The target is an alpha/beta fold hydrolase from Alphaproteobacteria.

Target sequence: MITGDVQGPRDAPAIVFVHGLRQSRLIWSRQLADPALASFRLIRFDLRGHGDSDRPNDPAAYSDLTKWGDDLRAVLDGTRTERAIVVGWSLGGLVVGGYLHRHGSDRLAGLVLADAVTKLSPGLLTPLSANFARATASPDLAERVAATSDFLLACFEQPPSGADLQQMMVVNGMTPEAVAQGLSTPTPSDFDGDFTAFEQPLLLVHGAKDRLVRQAMSERMKGLKPSAQVSIFPDAGHSPFWEDAPRFNRELAVFAGKAFRR

Starting minibinder: MRALEEFELSERDREILREVTSVLRRRGLVREGAEVFLAPNAEGSDEIRTFGVLEPDGSERFIIMTFDEIDEFLRAAR

Computed backbone of the complex, before any changes:
Amino acid sequence: MITGDVQGPRDAPAIVFVHGLRQSRLIWSRQLADPALASFRLIRFDLRGHGDSDRPNDPAAYSDLTKWGDDLRAVLDGTRTERAIVVGWSLGGLVVGGYLHRHGSDRLAGLVLADAVTKLSPGLLTPLSANFARATASPDLAERVAATSDFLLACFEQPPSGADLQQMMVVNGMTPEAVAQGLSTPTPSDFDGDFTAFEQPLLLVHGAKDRLVRQAMSERMKGLKPSAQVSIFPDAGHSPFWEDAPRFNRELAVFAGKAFRR
Amino acid sequence: MRALEEFELSERDREILREVTSVLRRRGLVREGAEVFLAPNAEGSDEIRTFGVLEPDGSERFIIMTFDEIDEFLRAAR
Repeated sequence: MITGDVQGPRDAPAIVFVHGLRQSRLIWSRQLADPALASFRLIRFDLRGHGDSDRPNDPAAYSDLTKWGDDLRAVLDGTRTERAIVVGWSLGGLVVGGYLHRHGSDRLAGLVLADAVTKLSPGLLTPLSANFARATASPDLAERVAATSDFLLACFEQPPSGADLQQMMVVNGMTPEAVAQGLSTPTPSDFDGDFTAFEQPLLLVHGAKDRLVRQAMSERMKGLKPSAQVSIFPDAGHSPFWEDAPRFNRELAVFAGKAFRR
Repeated sequence: MRALEEFELSERDREILREVTSVLRRRGLVREGAEVFLAPNAEGSDEIRTFGVLEPDGSERFIIMTFDEIDEFLRAAR
């Protein structure tokens, strides 16, 4: 069972948002609220293991990355979205990779990868990311709780406050440990062939202060896809779409408008 | 205007909609007063059903299930 929401005109060009590990579709609130994106049909959903979607406590549900790709296909089919811009954040990069691997690129008008994981490699992730992968699955309750909280804070150069932080922390805690356990044995482990075959417009977004996913991840993707547009956010951490939403939303609107005219 | 489309239902789809809606309400998975409807799939896709949910505040959600998930969802409620 996959849950999501939709807003905007039924016949408008579509943008589909794919969130990262331990978050939900709610992370995209600054996109849905911005008049700069109001002319698009905006679709967001909760990944399996997250938010209001099914959250099986079984690591096997999360090790085959193509299953999350199948979930994205189901969202496109179930919303009658023949073509979309897809925005993948963090883990959302691997979700898109799994989608491309199983379904090809015909349903994508373009792709935005925001601080996205596109290859599981120690040189492209930080030691801090590796520590969170271990510690959020710790059998010690105090260690697991502290690591789960610190993981969310590490997603930002300047963390959100008040109700936003409270909401994100609750959603973060709802994600079962089985997700991290399944991700420790991922298959496939990369999607380089699938991204190389992707020929639609590509926008690579990265926060220069990202402490979880190195900017080298996006630089590597630019090497695979020389035609990709690159946008570096000098003052943002892992979440540029939140930390500088006005710039991100303006750039997304321009990119999507151009991609749909192709 | 609705972001999800409605369509004319087969007898099977009417029964699925009725049963799933009943379980969603009993489990509190939709708000009181929410309208639940079936949205059409993309052409050539018949492996899933999309339940549109119009909430009382005007927000529009969707719930996507395979037929196996529908069967499990209904069986678990009996």

Every structure and every effect on binding described here was predicted by computation rather than measured.

The first round made the substitutions Ile48→Lys and Glu60→Arg in the binder, a pair predicted to be neutral. On the second strand, Lys48 stayed against target Ala74 but lost isoleucine's contact with Asp77. On the third strand, Arg60 kept the backbone hydrogen bond to target Val6 and added one to the backbone of Gly8. Binder residues 3 and 4 meanwhile let go of Val6, so gains and losses may have cancelled. The starting design was kept.

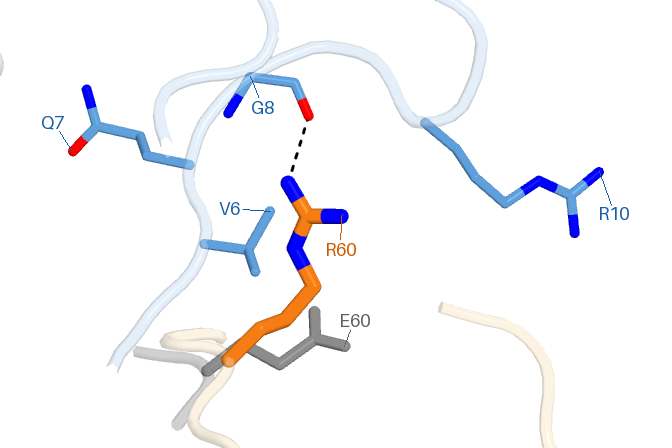
Glu60→Arg near target Val6, Gln7, Gly8 and Arg10, with the old side chain in gray, the new one in orange and target residues in blue. Throughout, dashed lines are the polar contacts of just the one model drawn; the text goes by what most predictions agree on, which may be fewer bonds.

Arg2→Glu with Ile48→Val was predicted to weaken binding. Glu2, in the binder's N-terminal loop, formed a salt bridge with target Arg80, but the shorter Val48 no longer reached target Ala74 or Asp77. Binder residues 3 and 4 again left target Val6. The new charge pair apparently could not make up for the lost packing.

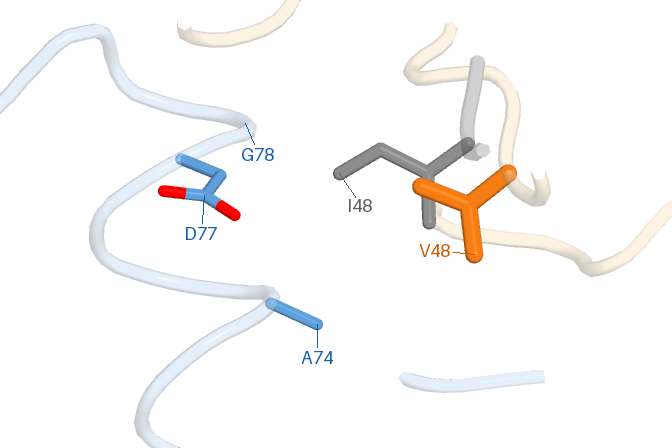
Ile48→Val beside target Ala74, Asp77 and Gly78.

Round three combined Ala42→Leu, Ile48→Met, Glu60→Gln and Arg61→Lys, with no change in predicted binding. Loop residue Leu42 kept its backbone hydrogen bond to target Asp77 and extended to Arg80 and Glu82. Met48 and Gln60 reproduced their predecessors' contacts, while Lys61 only grazed the target. Covering more of this charged surface brought no evident advantage.

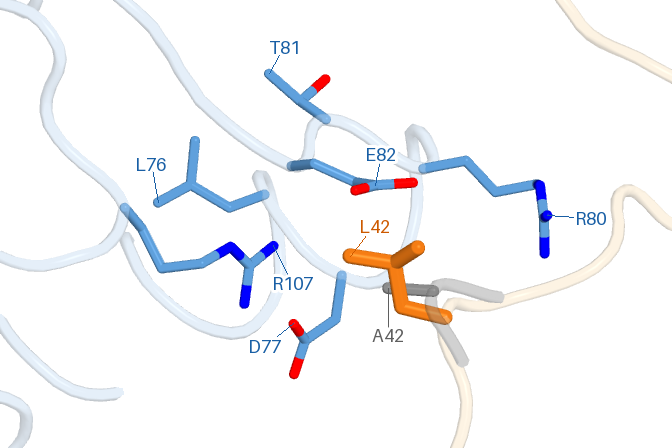
Ala42→Leu among target Asp77, Arg80, Glu82 and Arg107.

With Ala3→Thr, Pro40→Tyr, Phe62→Ser and Ile64→Phe, the design was predicted to bind far more weakly. Phe62, on the third strand, had lain against target Gly4, Asp5, Ile43, Phe45, Val75 and Thr79, a largely nonpolar patch. Serine retained only the backbone hydrogen bond to Gly4. Thr3 also lost alanine's hold on the target, and although Tyr40 and Phe64 both reached target Thr79, they did not compensate. Removing the ring at 62 was a plausible main cause.

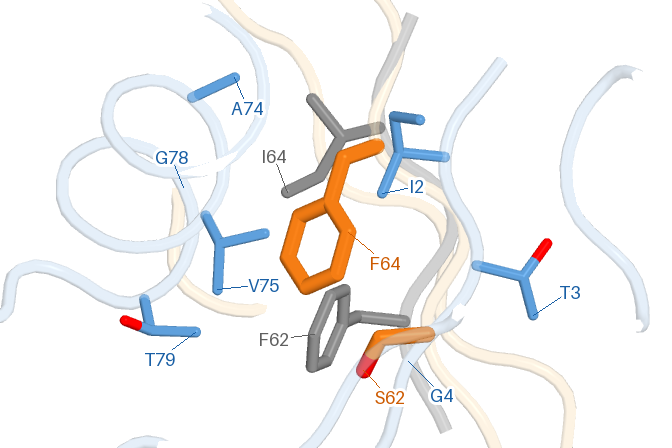
Phe62→Ser and Ile64→Phe facing target Ile2, Gly4, Val75 and Thr79.

Next came Asn41→Ser, Ala42→His, Glu60→Val and Phe62→Arg, together predicted to be strongly deleterious. The variant could not be placed reliably on the target, so its contacts offered no explanation. Putting a charged arginine where phenylalanine had covered nonpolar side chains would be expected to be costly, though the other substitutions may have contributed.

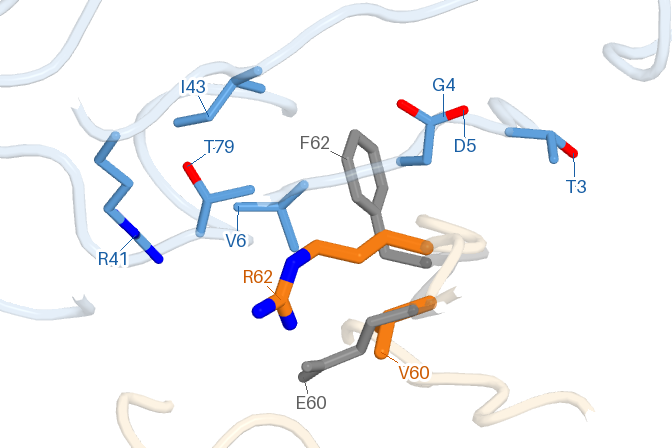
Phe62→Arg and Glu60→Val near target Gly4, Val6, Ile43 and Thr79, with the variant laid onto the earlier design's pose.

In round six, Pro40→Lys and Ser45→Ala were predicted to strengthen binding. Both lie in the loop before the binder's second strand. Proline had only skimmed the target, whereas Lys40 rested against target Arg80 despite their like charges. Ala45 gave up serine's hydrogen bond to target Asp77 but stayed in contact, and binder Ile48 lost touch with target Ala74. These contacts did not clearly explain the gain, though a change in the loop's preferred shape might. This became the best design so far.

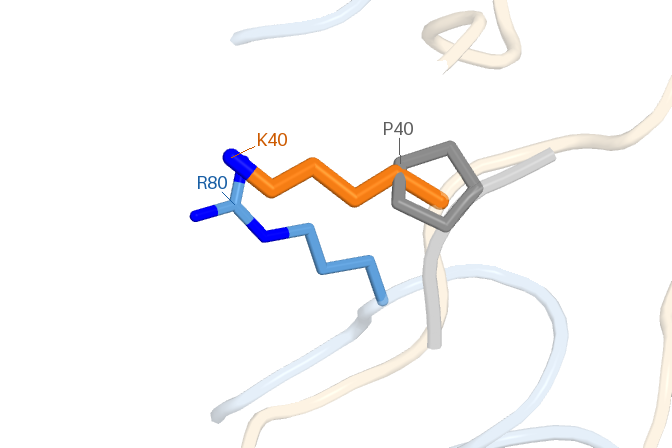
Pro40→Lys next to target Arg80.

Predicted binding was much weaker after Leu4→Phe and Phe62→Glu. Leu4 had nestled against target Val6 and Thr79, but the bulkier phenylalanine merely brushed Arg10. Glu62 kept the backbone bond to target Gly4 and touched Val6, yet left the nonpolar patch, a poor environment for a carboxylate. Binder Glu60 also lost its backbone pairing with Val6, suggesting that the disturbance spread along the strand.

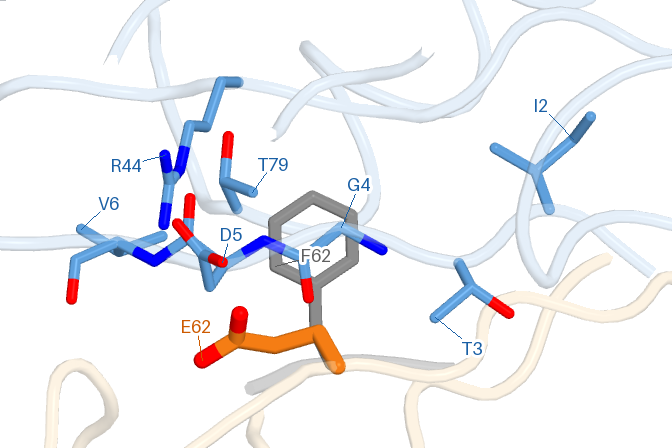
Phe62→Glu near target Gly4, Asp5, Val6 and Thr79.

The eighth round tried Glu5→Ala, Ala42→Lys, Arg61→Lys and Ile63→Glu, and the result was predicted to bind more weakly. Ala5 lost glutamate's salt bridge to target Arg80 and its contact with Arg10, and Lys42 lacked the backbone bond to target Asp77. Glu63 traded contact with target Met1 for a hydrogen bond to Thr3, while Lys61 remained near the like charge of target Arg25. The whole binder shifted, making blame hard to assign.

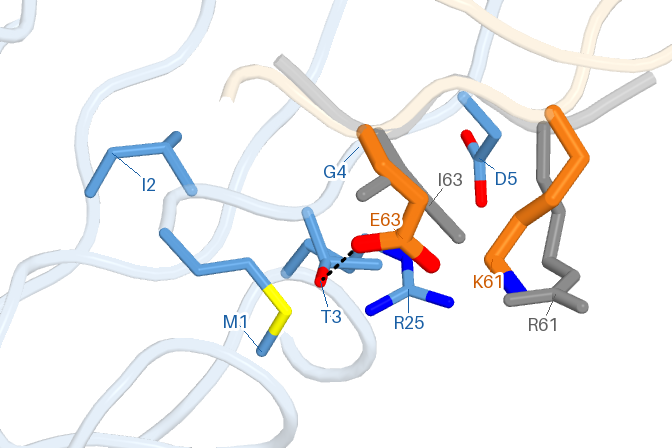
Arg61→Lys and Ile63→Glu near target Met1, Thr3, Asp5 and Arg25.

Lys40→Arg and Ala42→Lys were predicted to be neutral together. Arg40 lay against target Arg80 much as lysine had. This time Lys42 preserved the backbone bond to target Asp77, reached Arg107 and formed a salt bridge with Glu82. Exposed salt bridges often add little, because water already satisfies both charges. The round-six design remained the best so far.

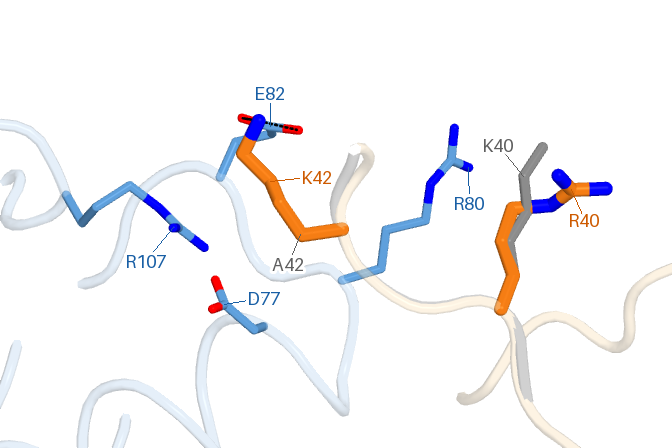
Ala42→Lys and Lys40→Arg facing target Asp77, Arg80, Glu82 and Arg107.

Round ten introduced Ala3→Leu, Arg12→Glu, Arg14→Glu and Glu60→Val, leaving predicted binding about the same. Leu3 added target Gln7 to its contact with Val6. The charge reversals sat on the binder's first helix, which did not engage the target at either position. Val60 maintained both the backbone bond and the contact with target Val6, suggesting that position 60 worked mainly through its backbone. The set was not carried forward.

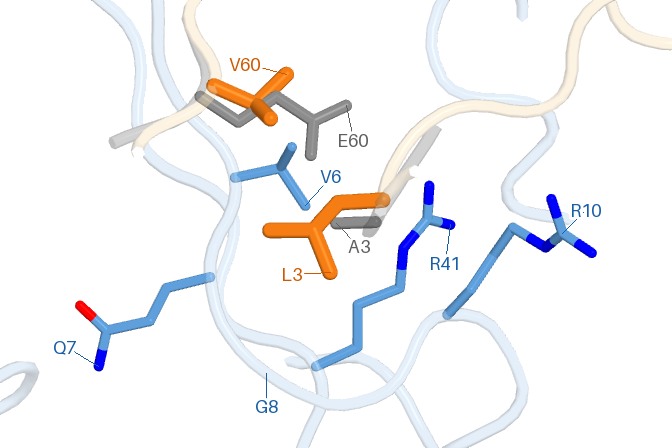
Ala3→Leu and Glu60→Val beside target Val6, Gln7, Arg10 and Arg41.

Pairing Lys40→Glu with Ala42→Leu was likewise predicted neither to strengthen nor to weaken binding. Glu40 replaced a like-charge encounter with a salt bridge to target Arg80, and Leu42 again spread over target Asp77, Arg80 and Glu82. Lysine, arginine and glutamate had now fared similarly at 40, so its charge seemed unimportant. Lys40 and Ala42 stayed.

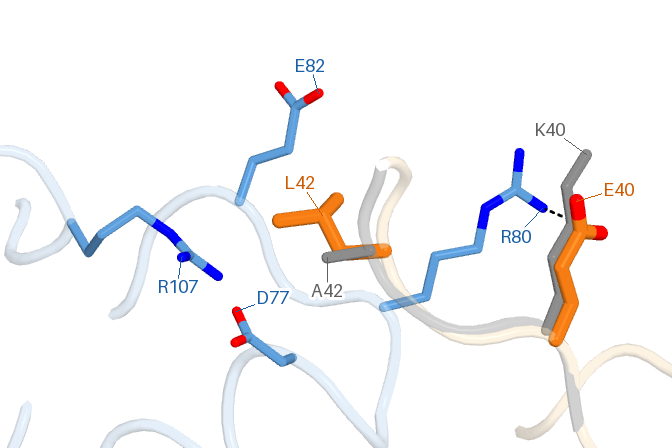
Ala42→Leu and Lys40→Glu near target Asp77, Arg80 and Glu82.

The twelfth round brought Ala3→Leu, Phe7→Met, Leu29→Arg and Arg61→Lys, a combination predicted to be beneficial. Leu3 covered target Val6 and Gln7, though its backbone bond to Arg41 was lost. Loop residue Arg29 made a hydrogen bond to the backbone of target Asp52, which leucine's side chain could not do. Lys61 settled against target Asp5, where arginine had been near the like-charged Arg25, and Met7 stayed off the interface. Leu3 and Lys61 had each appeared in neutral sets, so no single substitution could be credited. All four entered the best design so far.

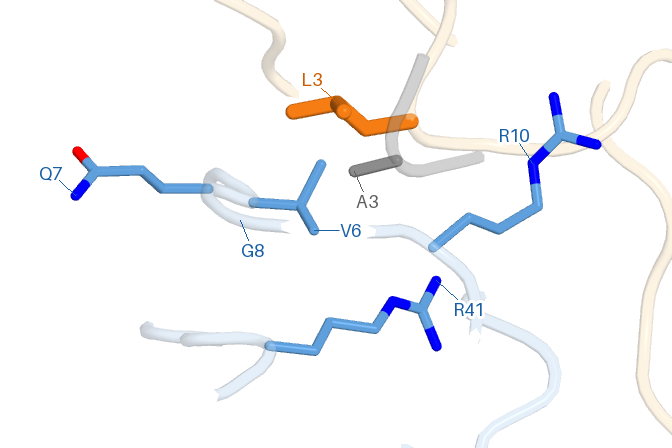
Ala3→Leu alongside target Val6, Gln7, Arg10 and Arg41.

A variant carrying Arg2→Asp, Glu5→Asp, Ala42→Ile and Met65→Gln was predicted to bind more weakly. Asp2 lost a backbone hydrogen bond to target Arg10, but Asp5 formed salt bridges with both Arg10 and Arg80. Ile42 added contact with target Glu82, and Gln65 still touched target Met1, although with a more polar side chain. The contacts alone gave no clear reason for the decline.

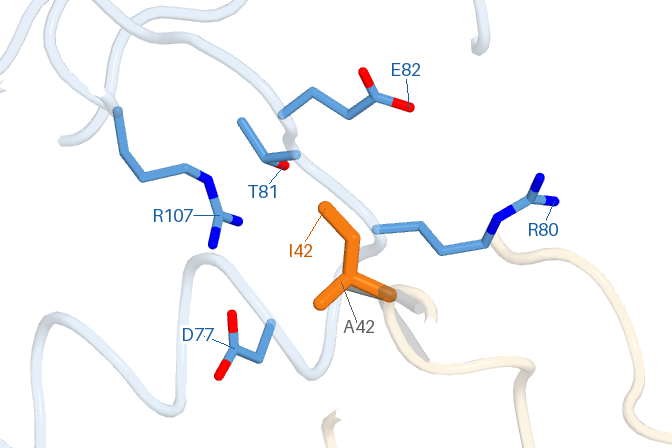
Ala42→Ile among target Asp77, Arg80, Glu82 and Arg107.

Leu3→Gln, Asn41→Phe, Lys61→Ala and Glu69→Leu were together predicted to be deleterious. Gln3 gained hydrogen bonds to target Arg41 and the backbone of Gly8, while Phe41 remained as peripheral as asparagine. Ala61 largely lost contact with target Asp5. On the binder's second helix, Leu69 touched target Met1 but could not reproduce glutamate's hydrogen bond to that residue's backbone or its salt bridge with Arg48. These losses may have outweighed the new bonds.

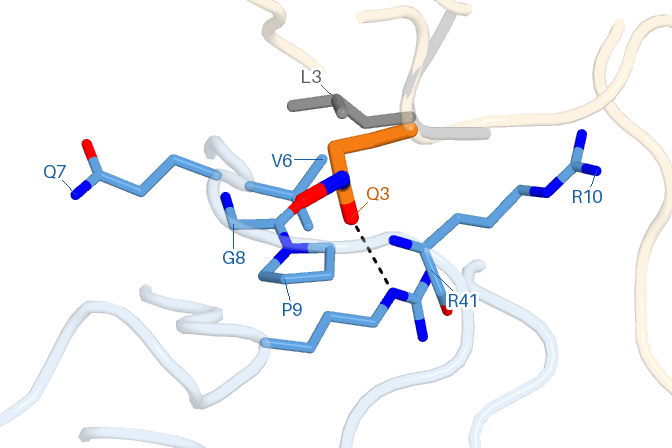
Leu3→Gln near target Val6, Gln7, Gly8, Arg10 and Arg41.

In round fifteen, Glu60→Asp, Phe62→Lys, Ile63→Leu and Phe73→Trp were predicted to weaken binding greatly. Lys62 held only its backbone bond to target Gly4, and Asp60 lost its pairing with target Val6. Leu63 and Trp73 both stayed against target Met1. As with glutamate at 62, a charged side chain had abandoned the nonpolar patch and the neighboring strand pairing had frayed, which probably accounted for much of the drop.

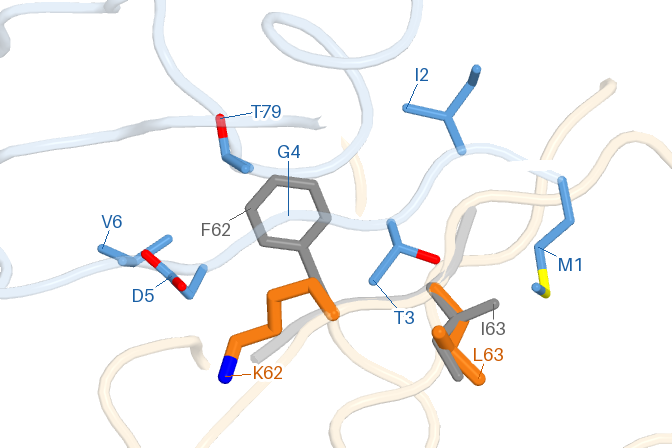
Phe62→Lys and Ile63→Leu facing target Met1, Thr3, Gly4, Val6 and Thr79.

Predicted binding held level with Glu5→Asp, Ala42→Val, Glu43→Pro and Glu69→Asp. Asp5 again paired with target Arg10 and Arg80, Val42 added contact with Arg80, and Pro43 stayed at the margin. The shorter Asp69 lost the salt bridge to target Arg48 but kept the hydrogen bond to Met1, hinting that the bridge was dispensable. The round-twelve design was retained.

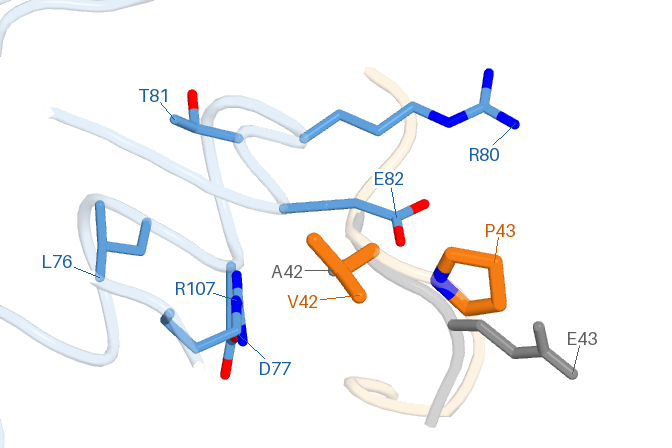
Ala42→Val and Glu43→Pro near target Asp77, Arg80 and Glu82.

Round seventeen tested Arg29→Met, Lys40→Glu, Ala42→Val and Ser59→Thr, which were predicted to be neutral and were not kept. Met29 exchanged the hydrogen bond to target Asp52 for contact with Met1, so that bond appeared replaceable. Glu40 still leaned on target Arg80, Val42 reached as far as target Glu82 and Arg107, and Thr59, like serine, made no lasting contact.

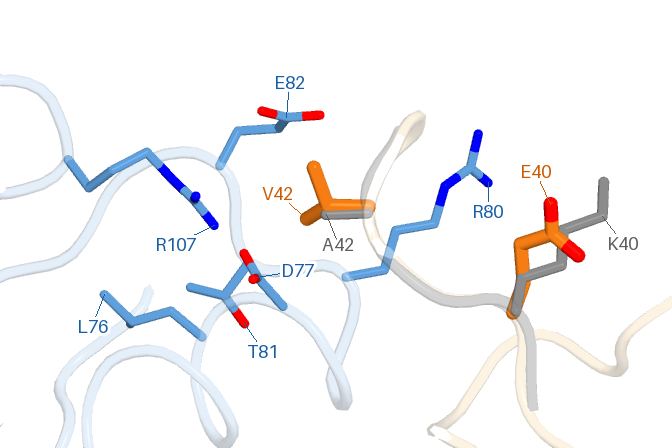
Ala42→Val and Lys40→Glu beside target Asp77, Arg80, Glu82 and Arg107.

Ala42→Leu with Phe62→His was predicted to bind more weakly. Leu42 made the same contacts as in earlier neutral rounds, pointing to position 62 as the likelier cause. His62 stayed against target Gly4, Asp5, Val75 and Thr79 and hydrogen-bonded to the backbones of Asp5 and Arg44, but lost Ile43 and Phe45. Its smaller, polar ring seemed to fill the site only partly, consistent with a milder decline than in the variants carrying serine or a charged residue there.

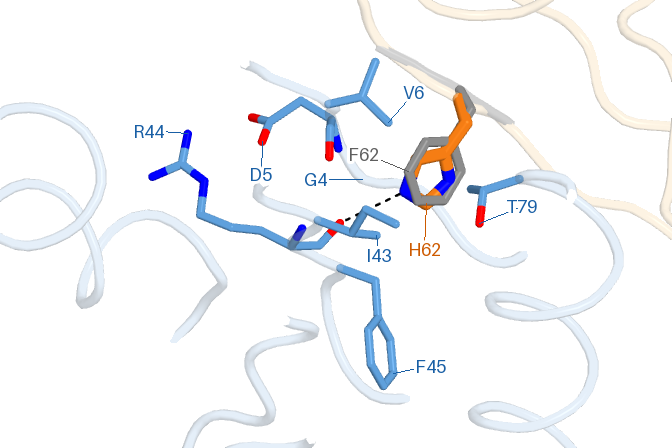
Phe62→His surrounded by target Gly4, Asp5, Ile43, Arg44, Phe45 and Thr79.

The best design overall came from round twelve and carried Ala3→Leu, Phe7→Met, Leu29→Arg, Pro40→Lys, Ser45→Ala and Arg61→Lys. It was predicted to bind more tightly than the starting design, with a confidently modelled interface.

Final minibinder: MRLLEEMELSERDREILREVTSVLRRRGRVREGAEVFLAKNAEGADEIRTFGVLEPDGSEKFIIMTFDEIDEFLRAAR

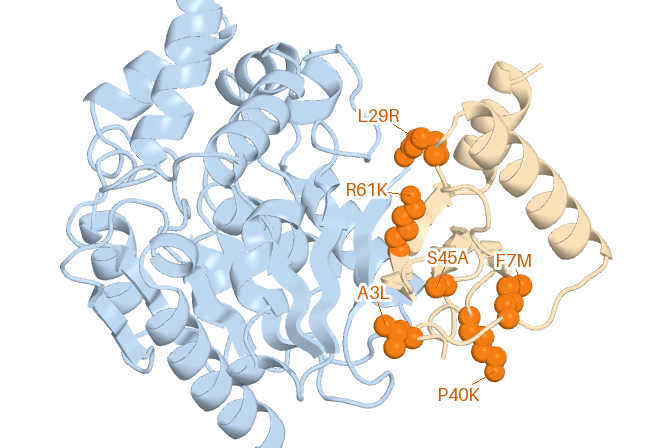
The whole final complex, with the target in pale blue, the binder in pale orange and the side chains that differ from the start as orange spheres.

For this target, the predictions favor a binder strand whose residues 60, 62 and 64 pair through their backbones with target Val6, Gly4 and Ile2. Above all, they favor phenylalanine at 62, covering target Ile43, Phe45, Val75 and Thr79. Every variant that put a small, polar or charged residue there was predicted to bind more weakly, although each also carried other substitutions.

Around that core, the favored design placed nonpolar side chains at binder positions 3 and 4 against target Val6, at 64 against Ala74 and Val75, and at 63, 65 and 73 against Met1. It kept an acidic residue at 5 for target Arg80 and at 69 for the backbone of Met1, and a side chain at 48 long enough to reach the target's helix. Lys40 with Ala45, and the set of Leu3, Met7, Arg29 and Lys61, were favored as groups.

Positions 40, 42 and 60 tolerated varied side chains in the predictions, provided the backbone bonds from 42 to target Asp77 and from 60 to target Val6 survived. Extra salt bridges and bulk near target Arg80 and Glu82 brought no predicted gain. The trade to avoid is giving up nonpolar packing or strand pairing in exchange for new polar contacts.